# Fitting a nanobody to a DUF6314 protein

How does a binder cover greasy side chains when they lie among charged ones? That is the problem posed by this DUF6314 family protein from Rhodobacterales, whose strands and loops mix leucines and aromatic rings with arginine, lysine and glutamate. Every structure and binding outcome here comes from computation, not experiment.

Target sequence: MSAFQGRWLFRRQVCDSNGVVTARAEGTLSFTPDRDGLEAMEISDLRLPGQAPIRGERRTLWRQDGAGIAVFFGDGRPFHRFDPSAEQPGARHDCAPDLYRVIYDFSAWPIWSSCWRVTGPRKDYVMRSRHARDSAALASDGESGQDKKNRQETWEWPEQ

Starting nanobody: EVQLVESGGGLVQPGGSLRLSCAASGVSGNNYIMGWFRQAPGKGREFVATHTSRRKRDRTNYADSVKGRFTISRDNAGNSVYLQMNSLRAEDTAVYYCLFLGVSHGRDIFVNLYWGQGTQVTVSS

Computed backbone of the complex, before any changes:
Amino acid sequence: MSAFQGRWLFRRQVCDSNGVVTARAEGTLSFTPDRDGLEAMEISDLRLPGQAPIRGERRTLWRQDGAGIAVFFGDGRPFHRFDPSAEQPGARHDCAPDLYRVIYDFSAWPIWSSCWRVTGPRKDYVMRSRHARDSAALASDGESGQDKKNRQETWEWPEQ
Amino acid sequence: EVQLVESGGGLVQPGGSLRLSCAASGVSGNNYIMGWFRQAPGKGREFVATHTSRRKRDRTNYADSVKGRFTISRDNAGNSVYLQMNSLRAEDTAVYYCLFLGVSHGRDIFVNLYWGQGTQVTVSS
Repeated sequence: MSAFQGRWLFRRQVCDSNGVVTARAEGTLSFTPDRDGLEAMEISDLRLPGQAPIRGERRTLWRQDGAGIAVFFGDGRPFHRFDPSAEQPGARHDCAPDLYRVIYDFSAWPIWSSCWRVTGPRKDYVMRSRHARDSAALASDGESGQDKKNRQETWEWPEQ
Repeated sequence: EVQLVESGGGLVQPGGSLRLSCAASGVSGNNYIMGWFRQAPGKGREFVATHTSRRKRDRTNYADSVKGRFTISRDNAGNSVYLQMNSLRAEDTAVYYCLFLGVSHGRDIFVNLYWGQGTQVTVSS
């Protein structure tokens, strides 16, 4: 759990069921000590192609739960639970009529990712996020005329 | 929960006009994007136009293929967006989908992305 503490930079893609990128986000995720665990504060700028971003903020509470981590919304209601040592860490969160499922990847720590699959009567998308420590991972090699085009495409994962 | 109802599709001749409507209900807050995507047979969905609503500061954006022909607008009272499509061409034939993209608080995850069910636009002589 303590390995998450600190400030992370992230990039995110929101894709439809055919893999077409519908929206992108970037921002920060900061874990600070909170009681016997961590408070996670996400600040994001979310945008459609060529649009000005809309800013979001999201607070979650992370608590040790045996070998796993229990995640709660900021108001203390349960969100999901995952085991970071599992071969494929993941969870589901039922928010009827919608279903949220997540897979985490910690194999390239301190670079880590999440993939959320969201399905419901009016929702059908995948949300992929890649996180790295503040100092290195978002130094862009494509900042010329392409910085607004697709930051996710220039973000490379280490060889597994 | 946000619900989206599209209308206004139909059959028109090349050079004709159509006006699409998308009514959103269940919207809370005032930081969201609404817009239009389209999907031609055998192709993926492509961006058409967006209208961003943020604290009385609104922005529009268009795909290059529709600039100057299509206009997106919003009804302030009803959370509806409209797509005025002029000078229609055969390549504009597609199912047009309304999209709502908002930042949520509380129970929702990180993104509230909703699609409408689509309205068919056919441009044929």

Numbering runs sequentially along each chain rather than following an antibody scheme. All substitutions are in the binder.

## 1. L101F+R107P+I109F

In the binder's CDR3 loop, L101 rests on target L46 and L48, R107 against the like-charged target R77, and I109 on target Y100 and W116. Would this mutant hurt the binder's grip?

Yes, it is predicted to weaken binding, and no reliable pose emerges. Larger rings may crowd the interface, or proline may distort the loop.

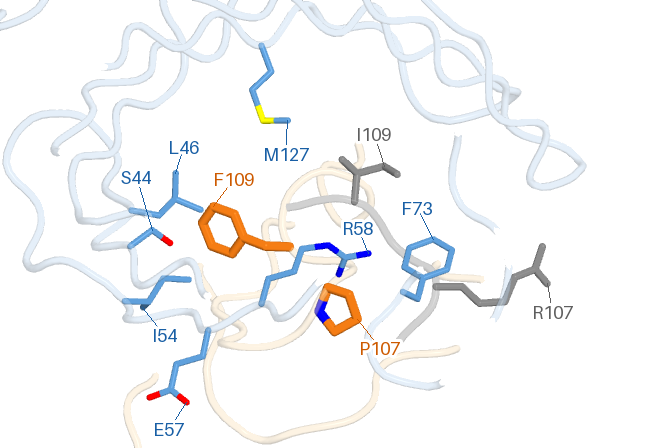
I109F and R107P overlaid on the earlier pose near target L46, R58 and F73, with old side chains gray, new ones orange and target residues blue. Only one of the repeated predictions is pictured each time, with dashes for its possible hydrogen bonds; only those that persist from model to model count as bonds in the text.

## 2. G106A+R107Y+L113N

Also in CDR3, G106's backbone hydrogen-bonds to target R58, R107 meets target R77, and L113 lies on target T22 and Y125. What is the binding outcome?

A large predicted reduction, with no dependable pose. Lost glycine flexibility, a bulky tyrosine or a polar group replacing leucine could each be responsible.

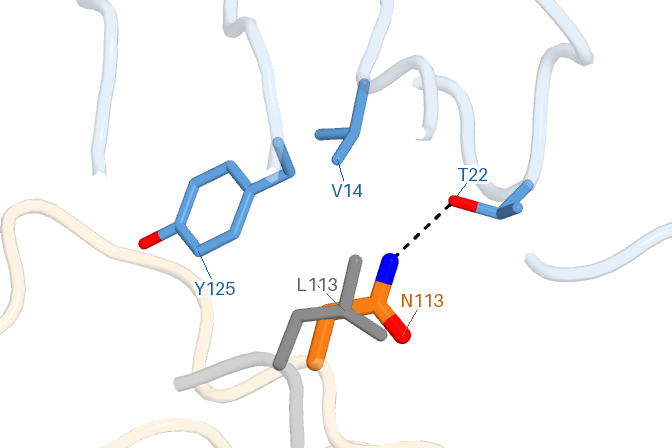
L113N beside target V14, T22 and Y125.

## 3. D108L

D108 in CDR3 forms a salt bridge with target K123 and hydrogen-bonds to target Y100 and, through its backbone, R58. Is there any benefit from leucine?

None. It is a severe predicted liability, and the pose becomes uncertain. A bulky, greasy side chain may not fit this polar spot.

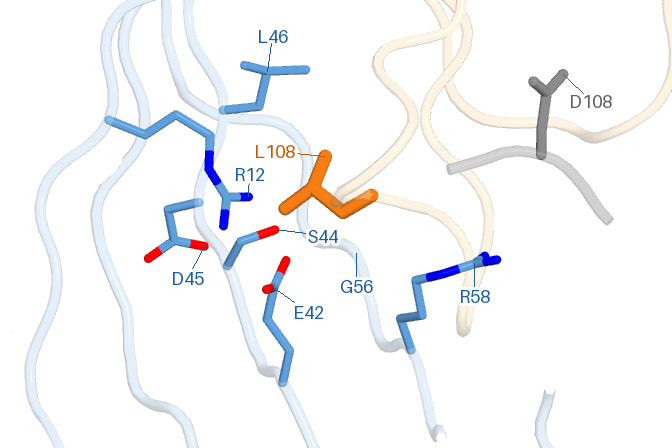
D108L overlaid on the earlier pose, with target E42, S44, L46 and R58.

## 4. L101I+H105T+D108G

Within CDR3, L101 covers target L46 and L48, H105 only grazes target E57, and D108 bonds to target R58, Y100 and K123. Does this mutant attach better?

Yes, it is predicted to, and it becomes the best design so far. I101 keeps target L46, T105 still grazes target E57, and G108 merely brushes target R58 and F73. Binder F110 shifts from target M127 toward S44 and G56. The aspartate's salt bridge is evidently dispensable here. Glycine may let the loop resettle where leucine could not, though the credit cannot be assigned to one substitution.

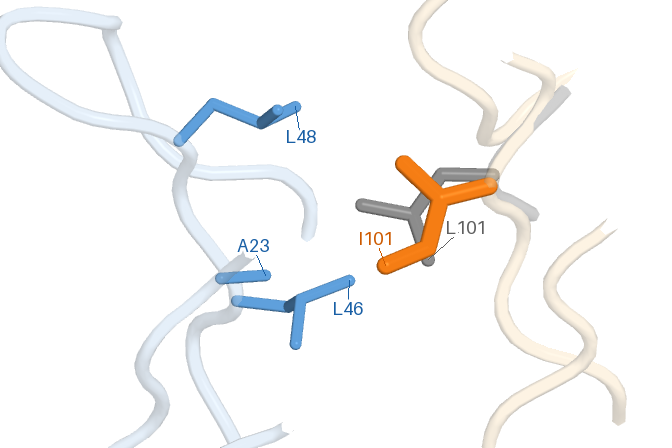
L101I beside target A23, L46 and L48.

## 5. I33V

I33 in CDR1 sits against target L48 and I54. Would trimming it to valine hurt?

No, predicted binding holds steady, and the substitution is not kept. Valine reaches the same residues, so the extra carbon seems to add little.

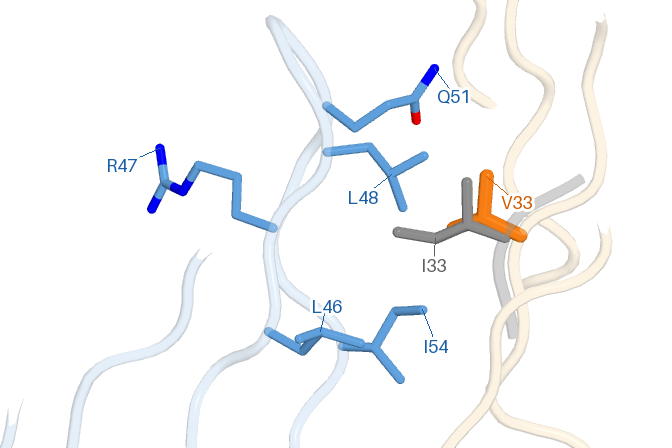
I33V near target L48, Q51 and I54.

## 6. F110M+N112D

In CDR3, F110 lies across target S44, G56, E57 and R58, while N112 hydrogen-bonds to target K123. What happens to binding?

It improves in the prediction, making this the best design so far. M110 trades target S44 for E42, D112 forms a salt bridge with target K123, and binder V111 regains target L46. Charge pairing and a flexible methionine are both plausible contributors.

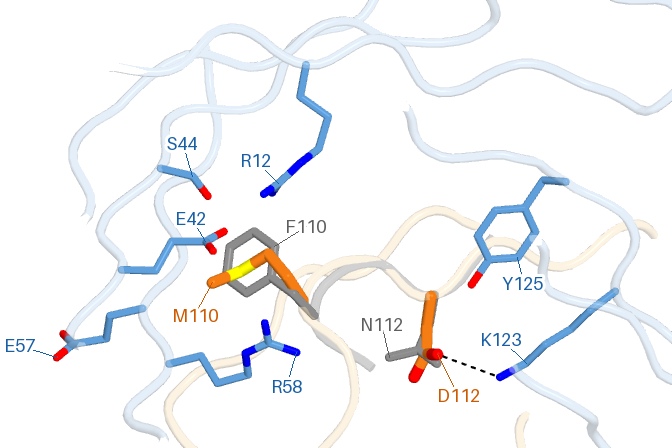
F110M and N112D with target E42, R58 and K123.

## 7. T52L

T52 in CDR2 now makes only glancing contact with target I54. Does leucine bring any benefit?

Yes, a large predicted benefit, and this becomes the best design so far. L52 settles against target Q51 and A52. Binder I33 and R59 also gain contact with target Q51, although some contacts elsewhere lapse. The longer nonpolar side chain probably fills space beside this target loop that threonine leaves open.

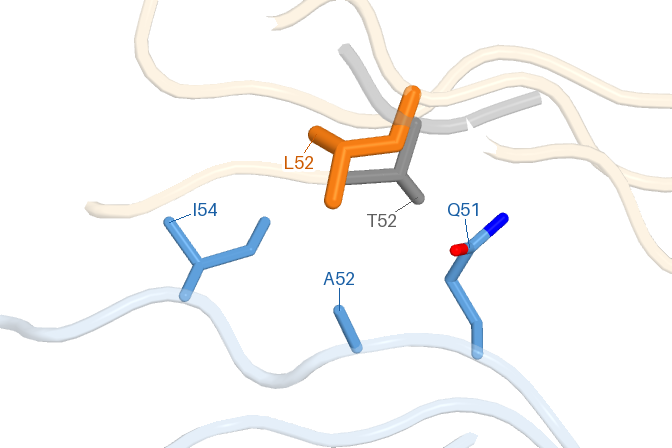
T52L beside target Q51, A52 and I54.

## 8. H51I+M110D

Binder H51 in CDR2 scarcely meets target Q51, while M110 spans target E42, G56, E57 and R58. Does this mutant attach better?

No, it is modelled to attach about as before and is set aside. I51 remains peripheral. D110 forms salt bridges with target R12 and R58 but sits close to target E42, so repulsion and the cost of shedding water may cancel the attraction.

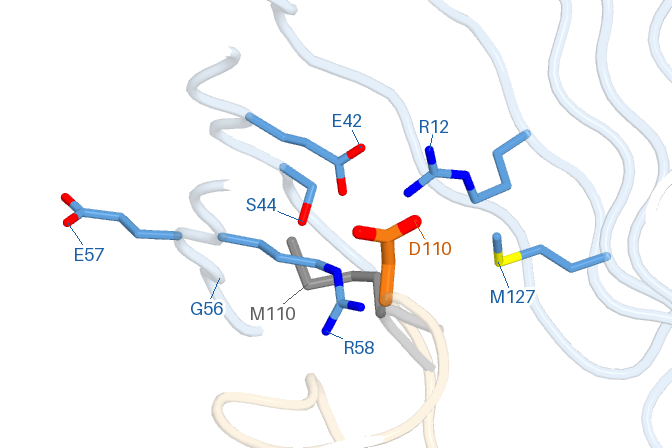
M110D among target R12, E42 and R58.

## 9. G106E

G106 now lies loosely beside target R58, F73 and R77. Would glutamate hurt the grip?

No, binding should hold steady by prediction, and glycine stays. E106 hydrogen-bonds to target R77 through its backbone but forms no salt bridge. Binder R107 gains a backbone bond to target R58 while losing target H93 and C95, suggesting an even trade.

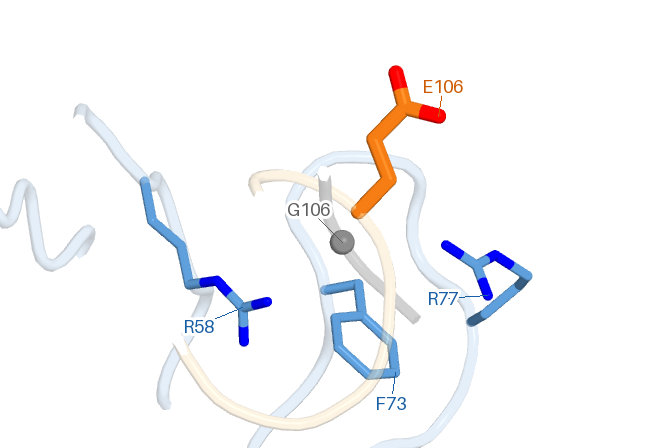
G106E near target R58, F73 and R77.

## 10. N31A+L52Y

N31 in CDR1 touches target I54 and hydrogen-bonds to the backbone of target R55. L52 rests on target Q51 and A52. What is the outcome of changing both?

A steep predicted reduction, without a trustworthy pose. Alanine cannot make that side-chain hydrogen bond, and tyrosine may be too large for leucine's place. Either could explain it.

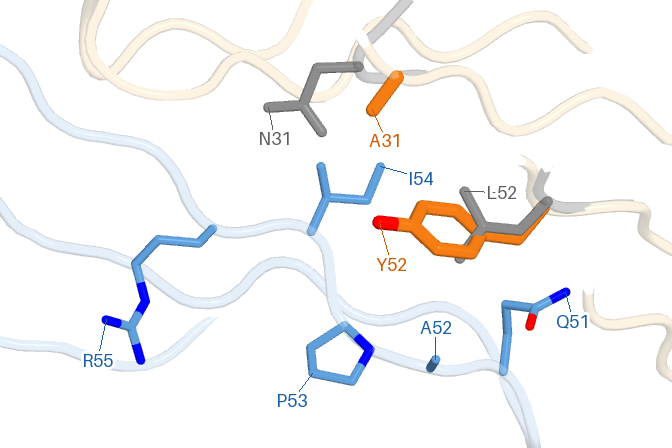
L52Y and N31A overlaid on the earlier pose, along target Q51 through R55.

## 11. I33L+R54H+I109V

I33 touches target L48, Q51 and I54, and binder R54 in CDR2 hydrogen-bonds to the backbone of target P53. I109 nestles among target Y100, W116, V118 and M127, its backbone bonded to target R58. Is there any benefit?

None. Predicted binding falls sharply. L33 loses target Q51, H54 finds no steady partner, and V109 only skims target R58, F79 and Y100. Valine may be too short for this hydrophobic patch, though the other substitutions cost contacts too.

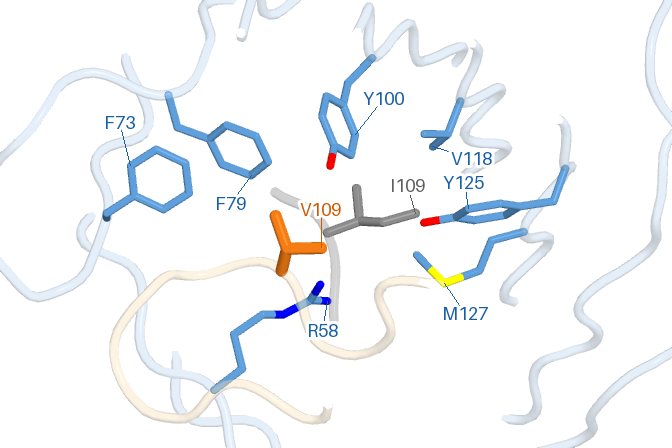
I109V with target R58, Y100, V118 and M127.

## 12. S104N+I109F

S104 in CDR3 just brushes target R58, while I109 occupies the patch around target Y100 and W116. Does this mutant attach better?

No, it is predicted to attach less well. N104 hardly engages the target. F109 keeps target Y100 but swaps W116, V118 and M127 for F79 and H93. The ring may fit poorly in isoleucine's place, which agrees with the first mutant, although neither tests it alone.

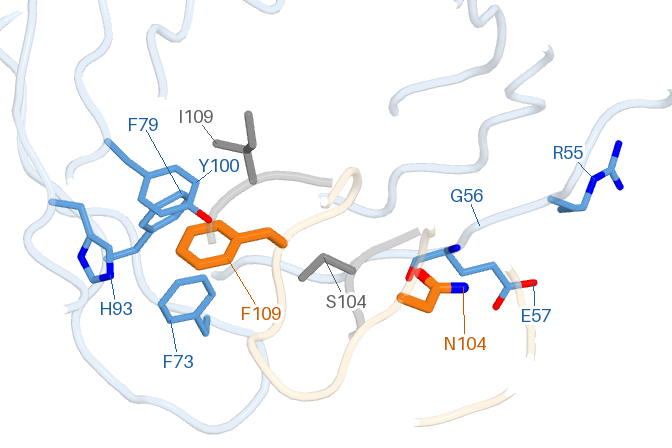
I109F and S104N near target G56, E57, F79, H93 and Y100.

## 13. V103T+I109L

V103 in CDR3 rests on target I54 and G56, and I109 on target Y100, W116, V118 and M127. Would these substitutions hurt?

No, computed binding stays about level, and neither is kept. T103 loses target I54. L109 drops the backbone bond to target R58 but covers the same hydrophobic patch, suggesting that an aliphatic side chain of this size is what counts.

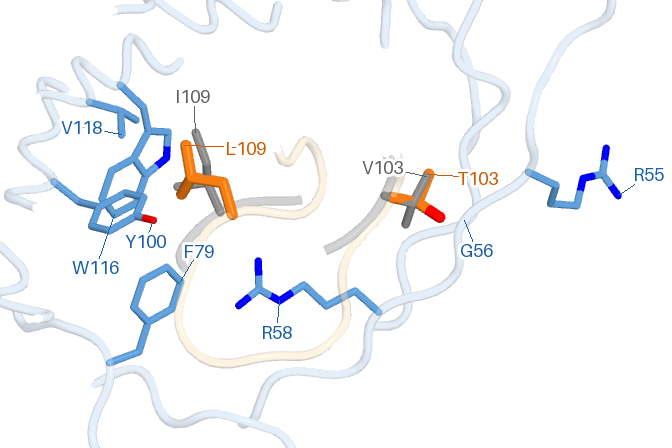
I109L and V103T with target G56, Y100, W116 and V118.

## 14. V111M

V111 in CDR3 fits among target V14, L46 and M127, and its backbone hydrogen-bonds to target Y125. What does methionine do to binding?

It brings a large predicted reduction and leaves no credible pose. With the backbone anchored, a longer side chain probably has nowhere to go.

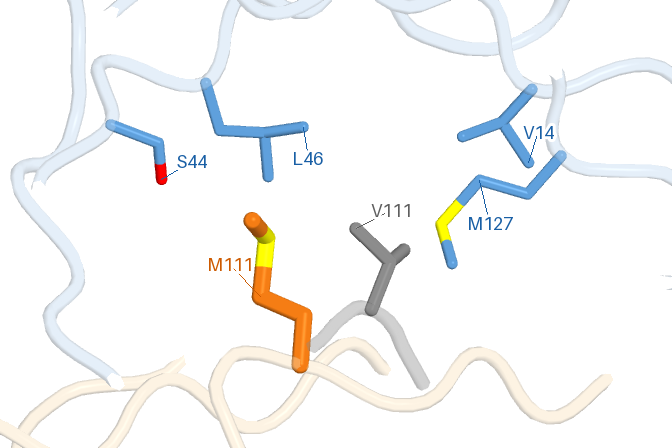
V111M among target V14, L46 and M127.

## 15. L113V

L113 leans on target Y125. Is there any benefit from valine?

None. It is a predicted liability. V113 still touches target Y125, while binder I33 loses target Q51. A shorter side chain may cover the ring less well, but the contacts do not clearly explain the drop.

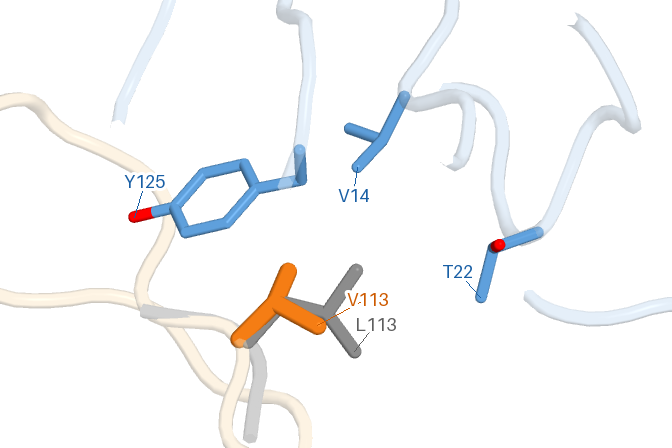
L113V beside target V14, T22 and Y125.

## What does this target want?

The best design overall is mutant 7, carrying T52L+L101I+H105T+D108G+F110M+N112D. It is predicted to bind far better than the start, with a confidently modelled interface.

Final sequence: EVQLVESGGGLVQPGGSLRLSCAASGVSGNNYIMGWFRQAPGKGREFVATHLSRRKRDRTNYADSVKGRFTISRDNAGNSVYLQMNSLRAEDTAVYYCLFIGVSTGRGIMVDLYWGQGTQVTVSS

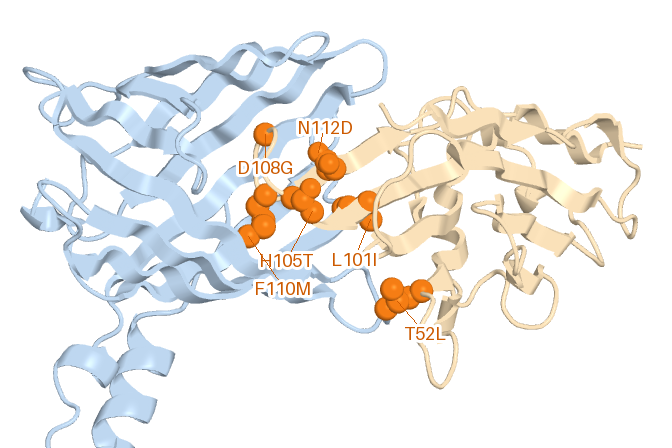
The final complex, with the target pale blue, the binder pale orange and side chains that differ from the start as orange spheres.

The predictions favor well-sized aliphatic side chains. The clearest single gain is leucine at binder position 52, against target Q51 and A52. Valine suits 111, between target V14, L46 and M127, and leucine suits 113, on target Y125. Isoleucine or leucine serves at 109, by target Y100 and W116, and isoleucine or valine at 33, by target L48 and I54.

They also favor isoleucine at binder 101, glycine at 108, methionine at 110 and an aspartate at 112 facing target K123, though these arrive in combinations. The best model keeps binder N31 and R54 bonded to the target backbone. Acidic residues at 106 or 110 bring no net predicted gain, despite the nearby target arginines.

The substitutions to avoid, by prediction, are D108L, V111M and L113V. Aromatic rings at 52, 101 and 109, and valine at 109, also look risky, but are seen only alongside other changes.